A phenylalanine on a strand of the target, a DUF306 domain-containing protein from unclassified Armatimonadota, sat within a hydrophobic patch bordered by acidic loops. The starting design, an 81-residue minibinder, faced this site with its second and third helices. All structures and outcomes described here came from computation, and none was measured by experiment.

Target sequence: MAPMPWMLSLAALLAAGLLGGCTRSQPFIGKWQGERTDILKGDESPTANTLRIVEVEIKRDGTFVYTSAGFPATGTFRPGNGGLLLDVKEVMGRSIESMGSSAVSQFRPLEVRRVDDTTIEIRDPGGVDRSWIQLKKVAEPATSP

Starting design: QLTALEEFRRDLEKAMAEISEAGKSGKDSPEEIAEKYKKAAAKIIKKYFEKLLDDEDDKKEDLIELYFLVRGHFFPLLFNQ

Predicted complex (target, then binder):
């Protein structure tokens, strides 16, 4: 039996998806951490330190966890604007859609861009602080002596 | 009589109103007003966050509301053109 034409199309789509997904998202995979240095300057309390922290984990399964000031938001990511767009689906484990139309209207995709092998930047265009925040890759195992 | 969340919301509204009014008098640019508000809001957020940590009750709904207030659901003057 000759293969059906749609089987050839499916195989091509799977191959393109694997190559495109691995190539375009691979520099972003991992855990990244940084701080908002322009708030609570001079305050070294544990609360102030927590409020300045910004983290994102970008996973191979196409999902992310973004934590700002201790508030985790999760969702999925896609390529866009020469980097990644992060579509928030849940905040603190609760679906954004379940929070009503006013809450939904406040979300924009988070924007991620690559700076170099150890540095990305993230921006929340729907937030009060819409600046680019520099994040460093969470340390990998120590280098060989 | 106000809940902690209602008091927090009023503190943010008051800060925005005061900074906007002073900015009109001082000829602050929109960027200068936004920067002053970000700094004042951070102090108010810290105060409310510390209150939540001292309260041992279930805080999930309060934390979700705080998230929206922080992200700007509360600040129509800055986001809602």

The first design carried the swap F49I in the binder's second helix, where F49 had rested against target T47, L51 and the strand phenylalanine, F71. Predicted affinity for the target improved greatly. I49 kept T47 and F71 but no longer reached L51, while binder K46 now packed against target D43. The smaller, branched side chain probably let the helix settle more closely while preserving a nonpolar contact. This design became the current lead.

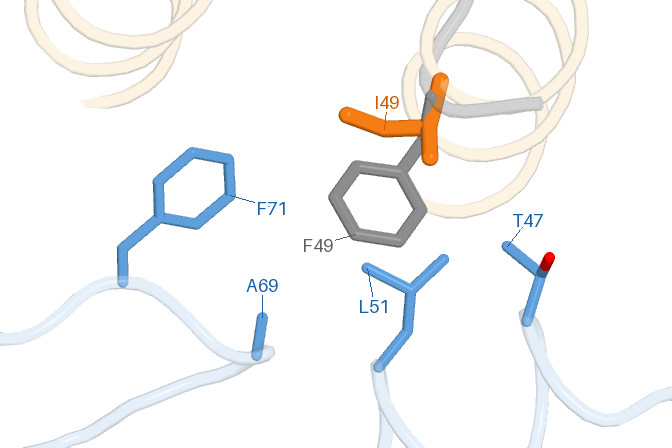
F49I beside target T47, L51 and F71, with the old side chain in gray, the new one in orange and target residues in blue. Dashes in these pictures mark polar contacts in a single prediction; the description keeps to bonds found in a majority of the models.

The next design paired K46H with F68V. Binder K46 had lain along target L40, D43, T47, A48 and L51 and formed a salt bridge with D43, while F68, in the third helix, had covered target I96, M99, A103 and F107. The binder showed a large loss in predicted affinity relative to the current lead. No reliable bound arrangement emerged, so the loss could not be assigned to either swap, and both were dropped.

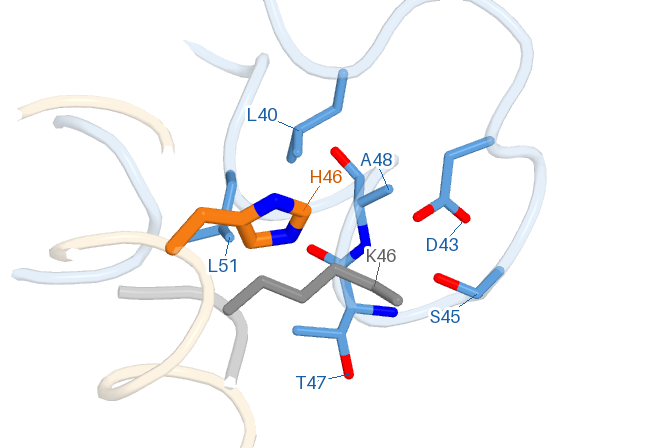
K46H laid onto the lead's pose, near target L40, D43, T47 and L51.

E50D and F74A followed together. Binder E50 had leaned on target T47, and F74 had made no consistent contact. With both swaps in the sequence, computed affinity was higher. D50 hydrogen-bonded to T47, A74 met target V128, and binder R71 gained a hydrogen bond to the backbone of target G126, although binder K46 and L66 lost touch with target A48 and F71, respectively. A shorter acid may have suited the threonine hydroxyl, and removing a ring may have let the V128 loop approach. Both swaps were carried forward, their shares unresolved.

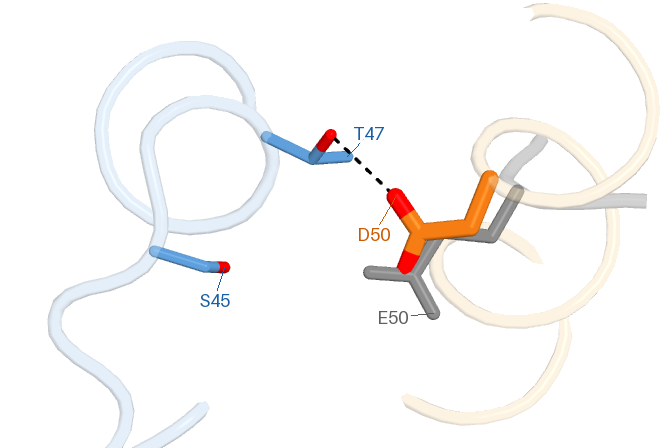
E50D beside target S45 and T47.

Another design combined I45M and L78H. Binder I45 had touched target L51, and L78, near the end of the third helix, had packed against target R130. Relative to the current lead, modelled binding improved. M45 reached target F71, and H78 added a hydrogen bond to its packing against R130. Flexible methionine often fits well against an aromatic ring, and a neutral histidine can accept a hydrogen bond from arginine, so either might have contributed. The pair joined the lead.

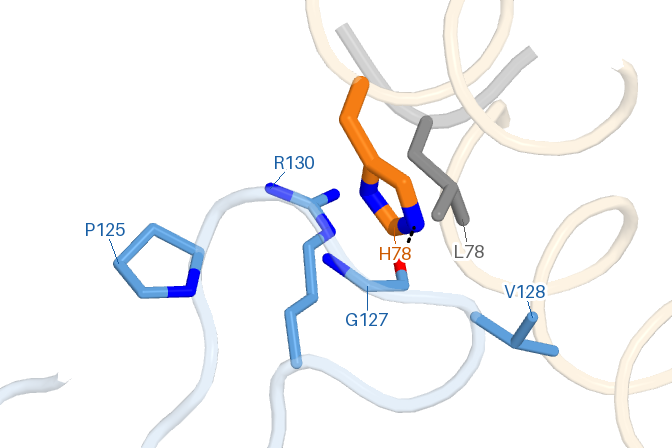
L78H beside target P125, V128 and R130.

F68V was then tried with P76A. Binder F68 had covered target V91, M99, A103 and F107, whereas P76 had no lasting contact. The swaps seemed, in the prediction, to leave complex formation essentially unaffected. V68 only grazed target M99 and Q106, A76 stayed clear, and the backbone of binder G72 formed a hydrogen bond to Q106. That bond may have offset some of the lost packing. Neither swap was kept.

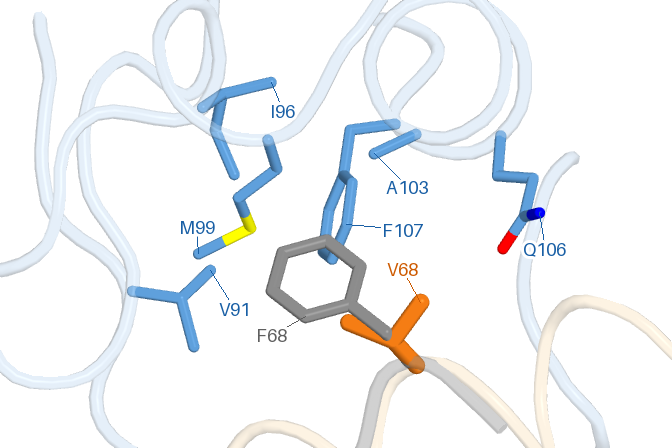
F68V among target V91, M99, A103, Q106 and F107.

A4I, E18K and E35D entered as a group. Binder A4 and E18, in the first helix, had made no regular contact, and E35, in the second, had lain close to the like charge of target D38. Predicted affinity improved. I4 and K18 remained off the interface and D35 still faced D38, but binder K39 now packed against D38 and binder R71 against target Q106. These contacts offered no clear explanation, although E18K made the binder less negative, which might have suited the acidic loops. All three swaps passed into the current lead.

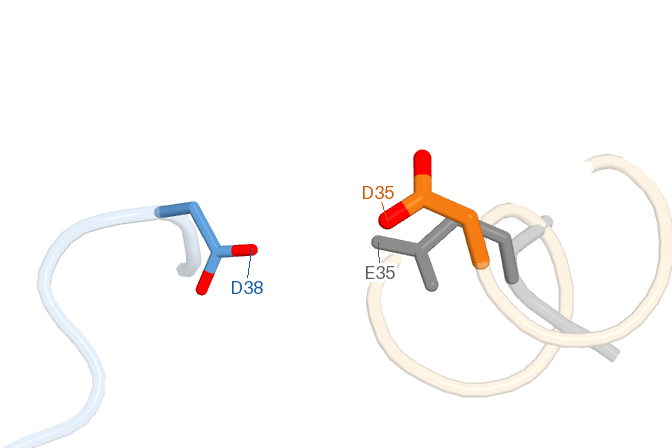
E35D beside target D38.

The following design joined Y37F to K46H. Binder Y37 had packed against target V128, and K46 had spanned target L40, T47 and L51 while pairing with D43. The binder was predicted to suffer a large loss in affinity, and it could not be placed dependably on the target. Suspicion fell on K46H, which this design shared with the earlier large loss, but the removal of the tyrosine hydroxyl could not be judged separately. The lead stood.

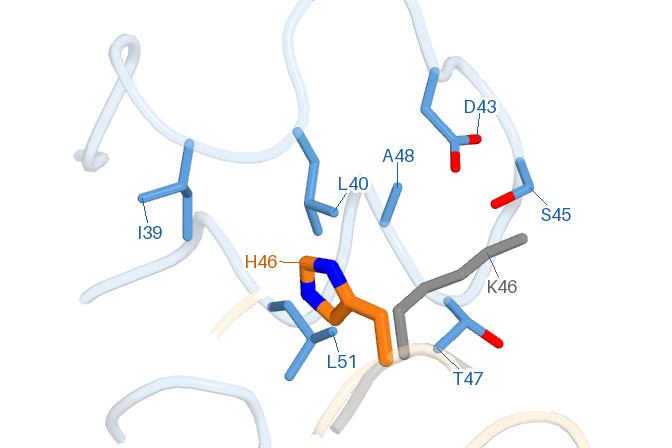
K46H laid onto the lead's pose, near target I39, L40, D43 and T47.

K46H was next made alone, replacing the lysine that bridged to target D43 and lay across L40, T47 and L51. Once it was in the sequence, computed affinity was far lower, again without a trustworthy complex. This swap was thus sufficient for the loss and was discarded. Lysine offers a long aliphatic stem and a charged tip, and the shorter, mostly neutral histidine probably could not serve both the nonpolar residues and the aspartate.

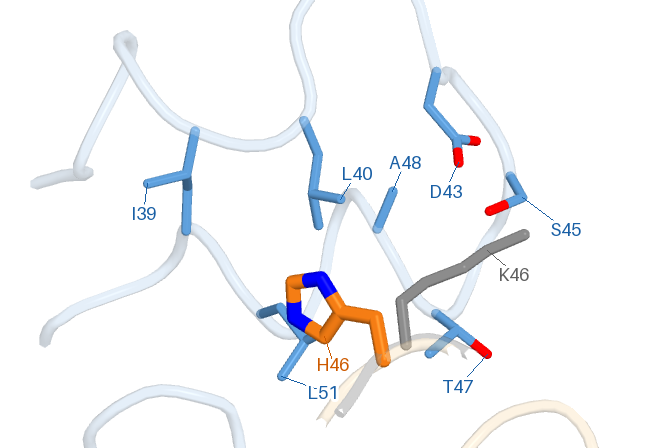
K46H laid onto the lead's pose, among target L40, D43, T47 and L51.

K39Q was then coupled with F75A. Binder K39 had rested on target D38, and F75 had only brushed target S105 and R108. Modelled binding remained about level with the current lead. Q39 hydrogen-bonded to the backbone of D38, and A75 had no persistent partner. One modest contact had apparently replaced another, and the ring had probably contributed little. The swaps were not retained.

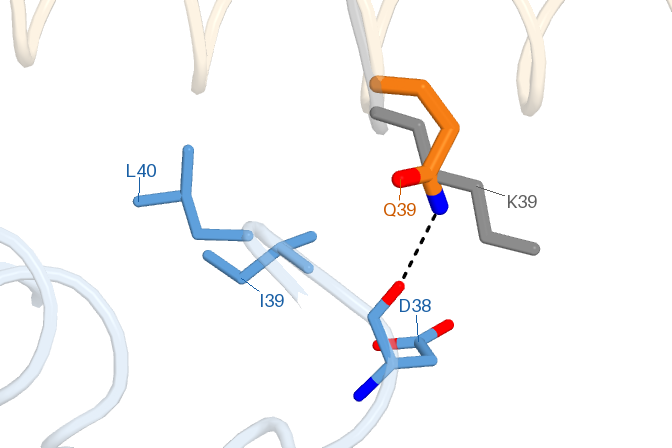
K39Q beside target D38, I39 and L40.

K60E reversed a charge early in the third helix, where binder K60 had packed against target M92 and hydrogen-bonded to its backbone. In the model, the swap appeared neither to favor nor to disfavor complex formation. E60 made only glancing contact with target M92 and R94, and binder L63 lost its packing on M92. These contacts at the rim may have been worth little, or attraction to R94 may have compensated. K60 stayed.

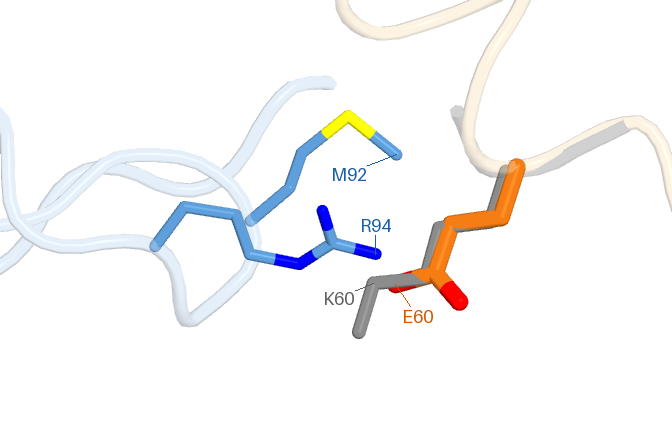
K60E beside target M92 and R94.

A further design combined K46H with L66F. Binder K46 had held its salt bridge to target D43 and its packing on L40, T47 and L51, while L66 had scarcely reached target F71. Predicted affinity was sharply reduced, and no convincing bound structure was found. Because K46H had done as much alone, the design revealed little about L66F, except that the larger ring offered no rescue. Both were set aside.

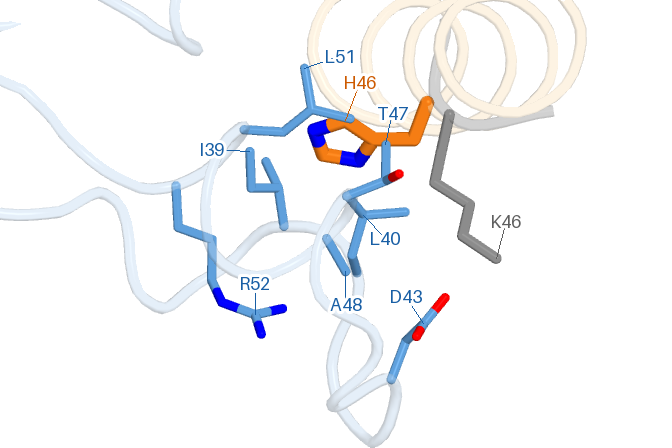
K46H laid onto the lead's pose, near target D43, T47, L51 and R52.

F68V was also examined by itself, removing the binder ring that had lain over target V91, I96, M99, A103 and F107. The binder showed parity with the current lead in computed affinity. V68 lightly touched target M99, A103 and Q106, and binder R71 no longer packed against Q106. The contacts did not explain why so much packing could go at no evident cost. The lead kept F68, but the result pointed to K46H as the source of the earlier loss when those two swaps were paired.

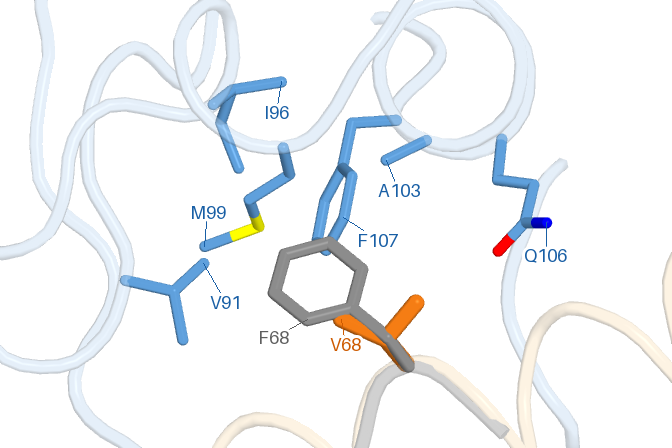
F68V among target V91, I96, M99, A103 and F107.

K39Q and K46H were then brought together. Binder K39 had contacted target D38, and K46 had engaged target L40, D43, T47 and L51. With these swaps, predicted affinity was lower, though less drastically than in the other K46H designs. Here a complex could be inspected. H46 hydrogen-bonded to target D43 and S45 and retained T47 and L51, but the salt bridge was gone, and neither it nor binder K43 packed on target L40. Q39 bonded to the backbone of target D38, and binder M45 gained target L51. Hydrogen bonds seemed an incomplete substitute for the lysine's charge and reach, and the design was not adopted.

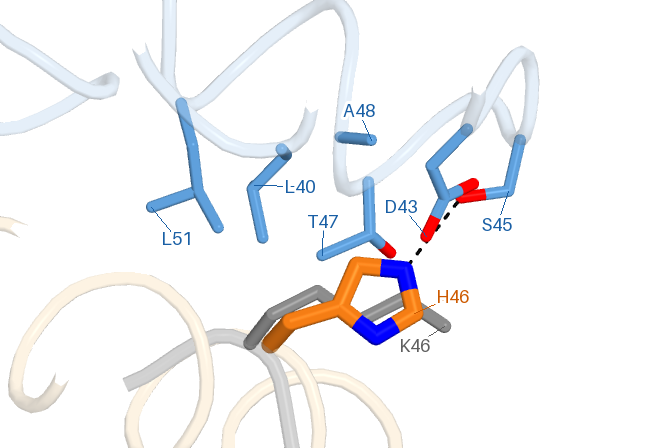
K46H beside target L40, D43, S45, T47 and L51.

The next design carried K46H, E61D and F75A. Binder K46 and E61 had formed salt bridges with target D43 and R94, respectively, and F75 had skimmed target S105 and R108. Modelled binding deteriorated severely, leaving no credible pose. K46H could have accounted for this alone, so the effect of shortening E61 remained unknown. None of the swaps went forward.

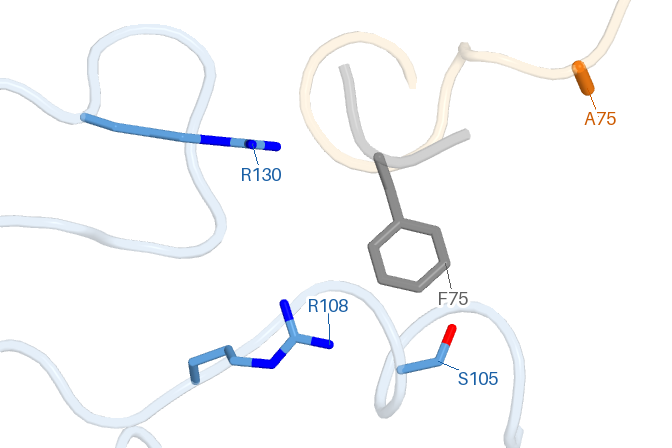
F75A laid onto the lead's pose, near target S105, R108 and R130.

H78T replaced the binder histidine that had packed against and hydrogen-bonded to target R130. The swap seemed to leave predicted complex formation much as it was. T78 made only faint contact with target P125 and R130. The histidine's hydrogen bond was therefore probably dispensable, which hinted that I45M had supplied more of their joint gain. H78 remained in the lead.

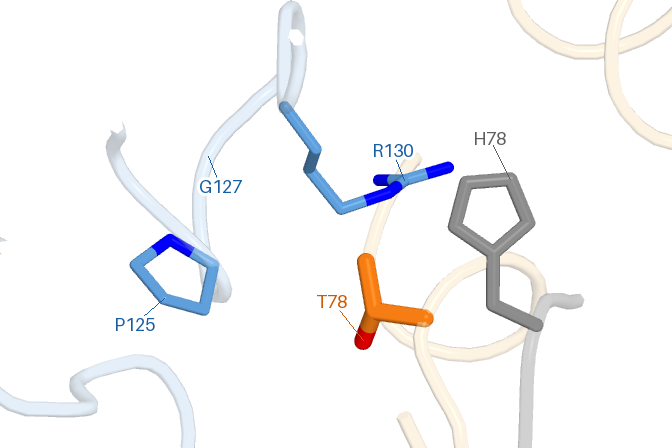
H78T beside target P125, G127 and R130.

D35G, F68V and G72A were introduced together. Binder D35 had sat near the like-charged target D38, F68 had covered the target patch from V91 to F107, and G72 had just reached target Q106. Computed affinity was essentially unchanged. G35 left the interface, V68 grazed target M99 and Q106, and the backbones of binder A72 and F75 hydrogen-bonded to target Q106 and R130, respectively. Meanwhile, binder K39 lost target D38, R71 lost its packing on Q106, and H78 its hydrogen bond to R130. Gains and losses may have cancelled, and the lead was unchanged.

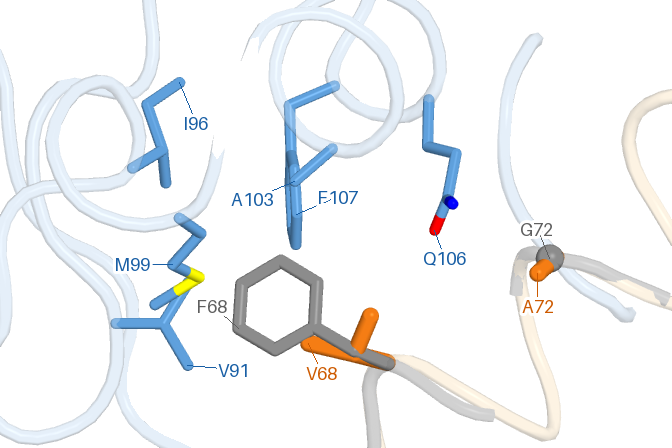
F68V and G72A near target M99, A103, Q106 and F107.

The best design overall thus carried A4I, E18K, E35D, I45M, F49I, E50D, F74A and L78H. Its interface was modelled with confidence, and its predicted binding far exceeded that of the starting design.

Final design: QLTILEEFRRDLEKAMAKISEAGKSGKDSPEEIADKYKKAAAKIMKKYIDKLLDDEDDKKEDLIELYFLVRGHAFPLHFNQ

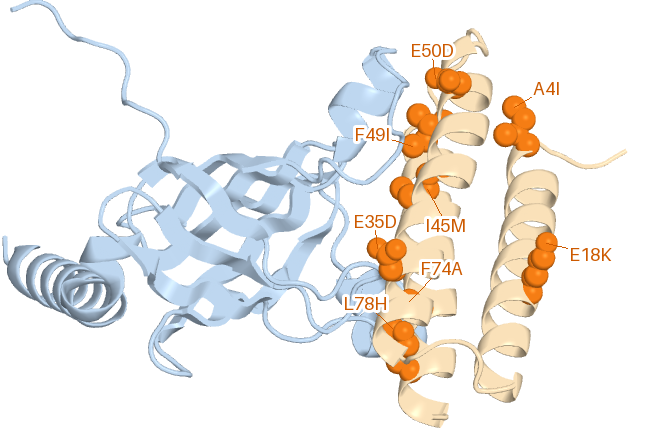
The whole final complex, with the target in pale blue, the binder in pale orange and side chains that differ from the start as orange spheres.

The predictions favored, above all, a long, positively charged side chain at binder position 46, able to lie across target L40, T47 and L51 and pair with D43. Histidine there was the clearest thing to avoid. Against target T47 and F71, they preferred isoleucine to phenylalanine at position 49. Methionine at 45 near target F71, aspartate at 50 near T47 and alanine at 74 near V128 were also favored, though only in combination with other swaps.

The rest of the modelled interface relied on residues whose individual worth was not established. Binder K38 paired with target D38 and D129, E61 with R94, and R71 with D124, while binder I64 and Y67 packed on the hydrophobic patch around target M92 and F107. Positions 60, 68 and 78 tolerated the substitutes tried, as did 39 and 75 together. What the predictions asked of a binder was chiefly a lysine reaching target D43, with nonpolar side chains of moderate size beside it, facing target F71.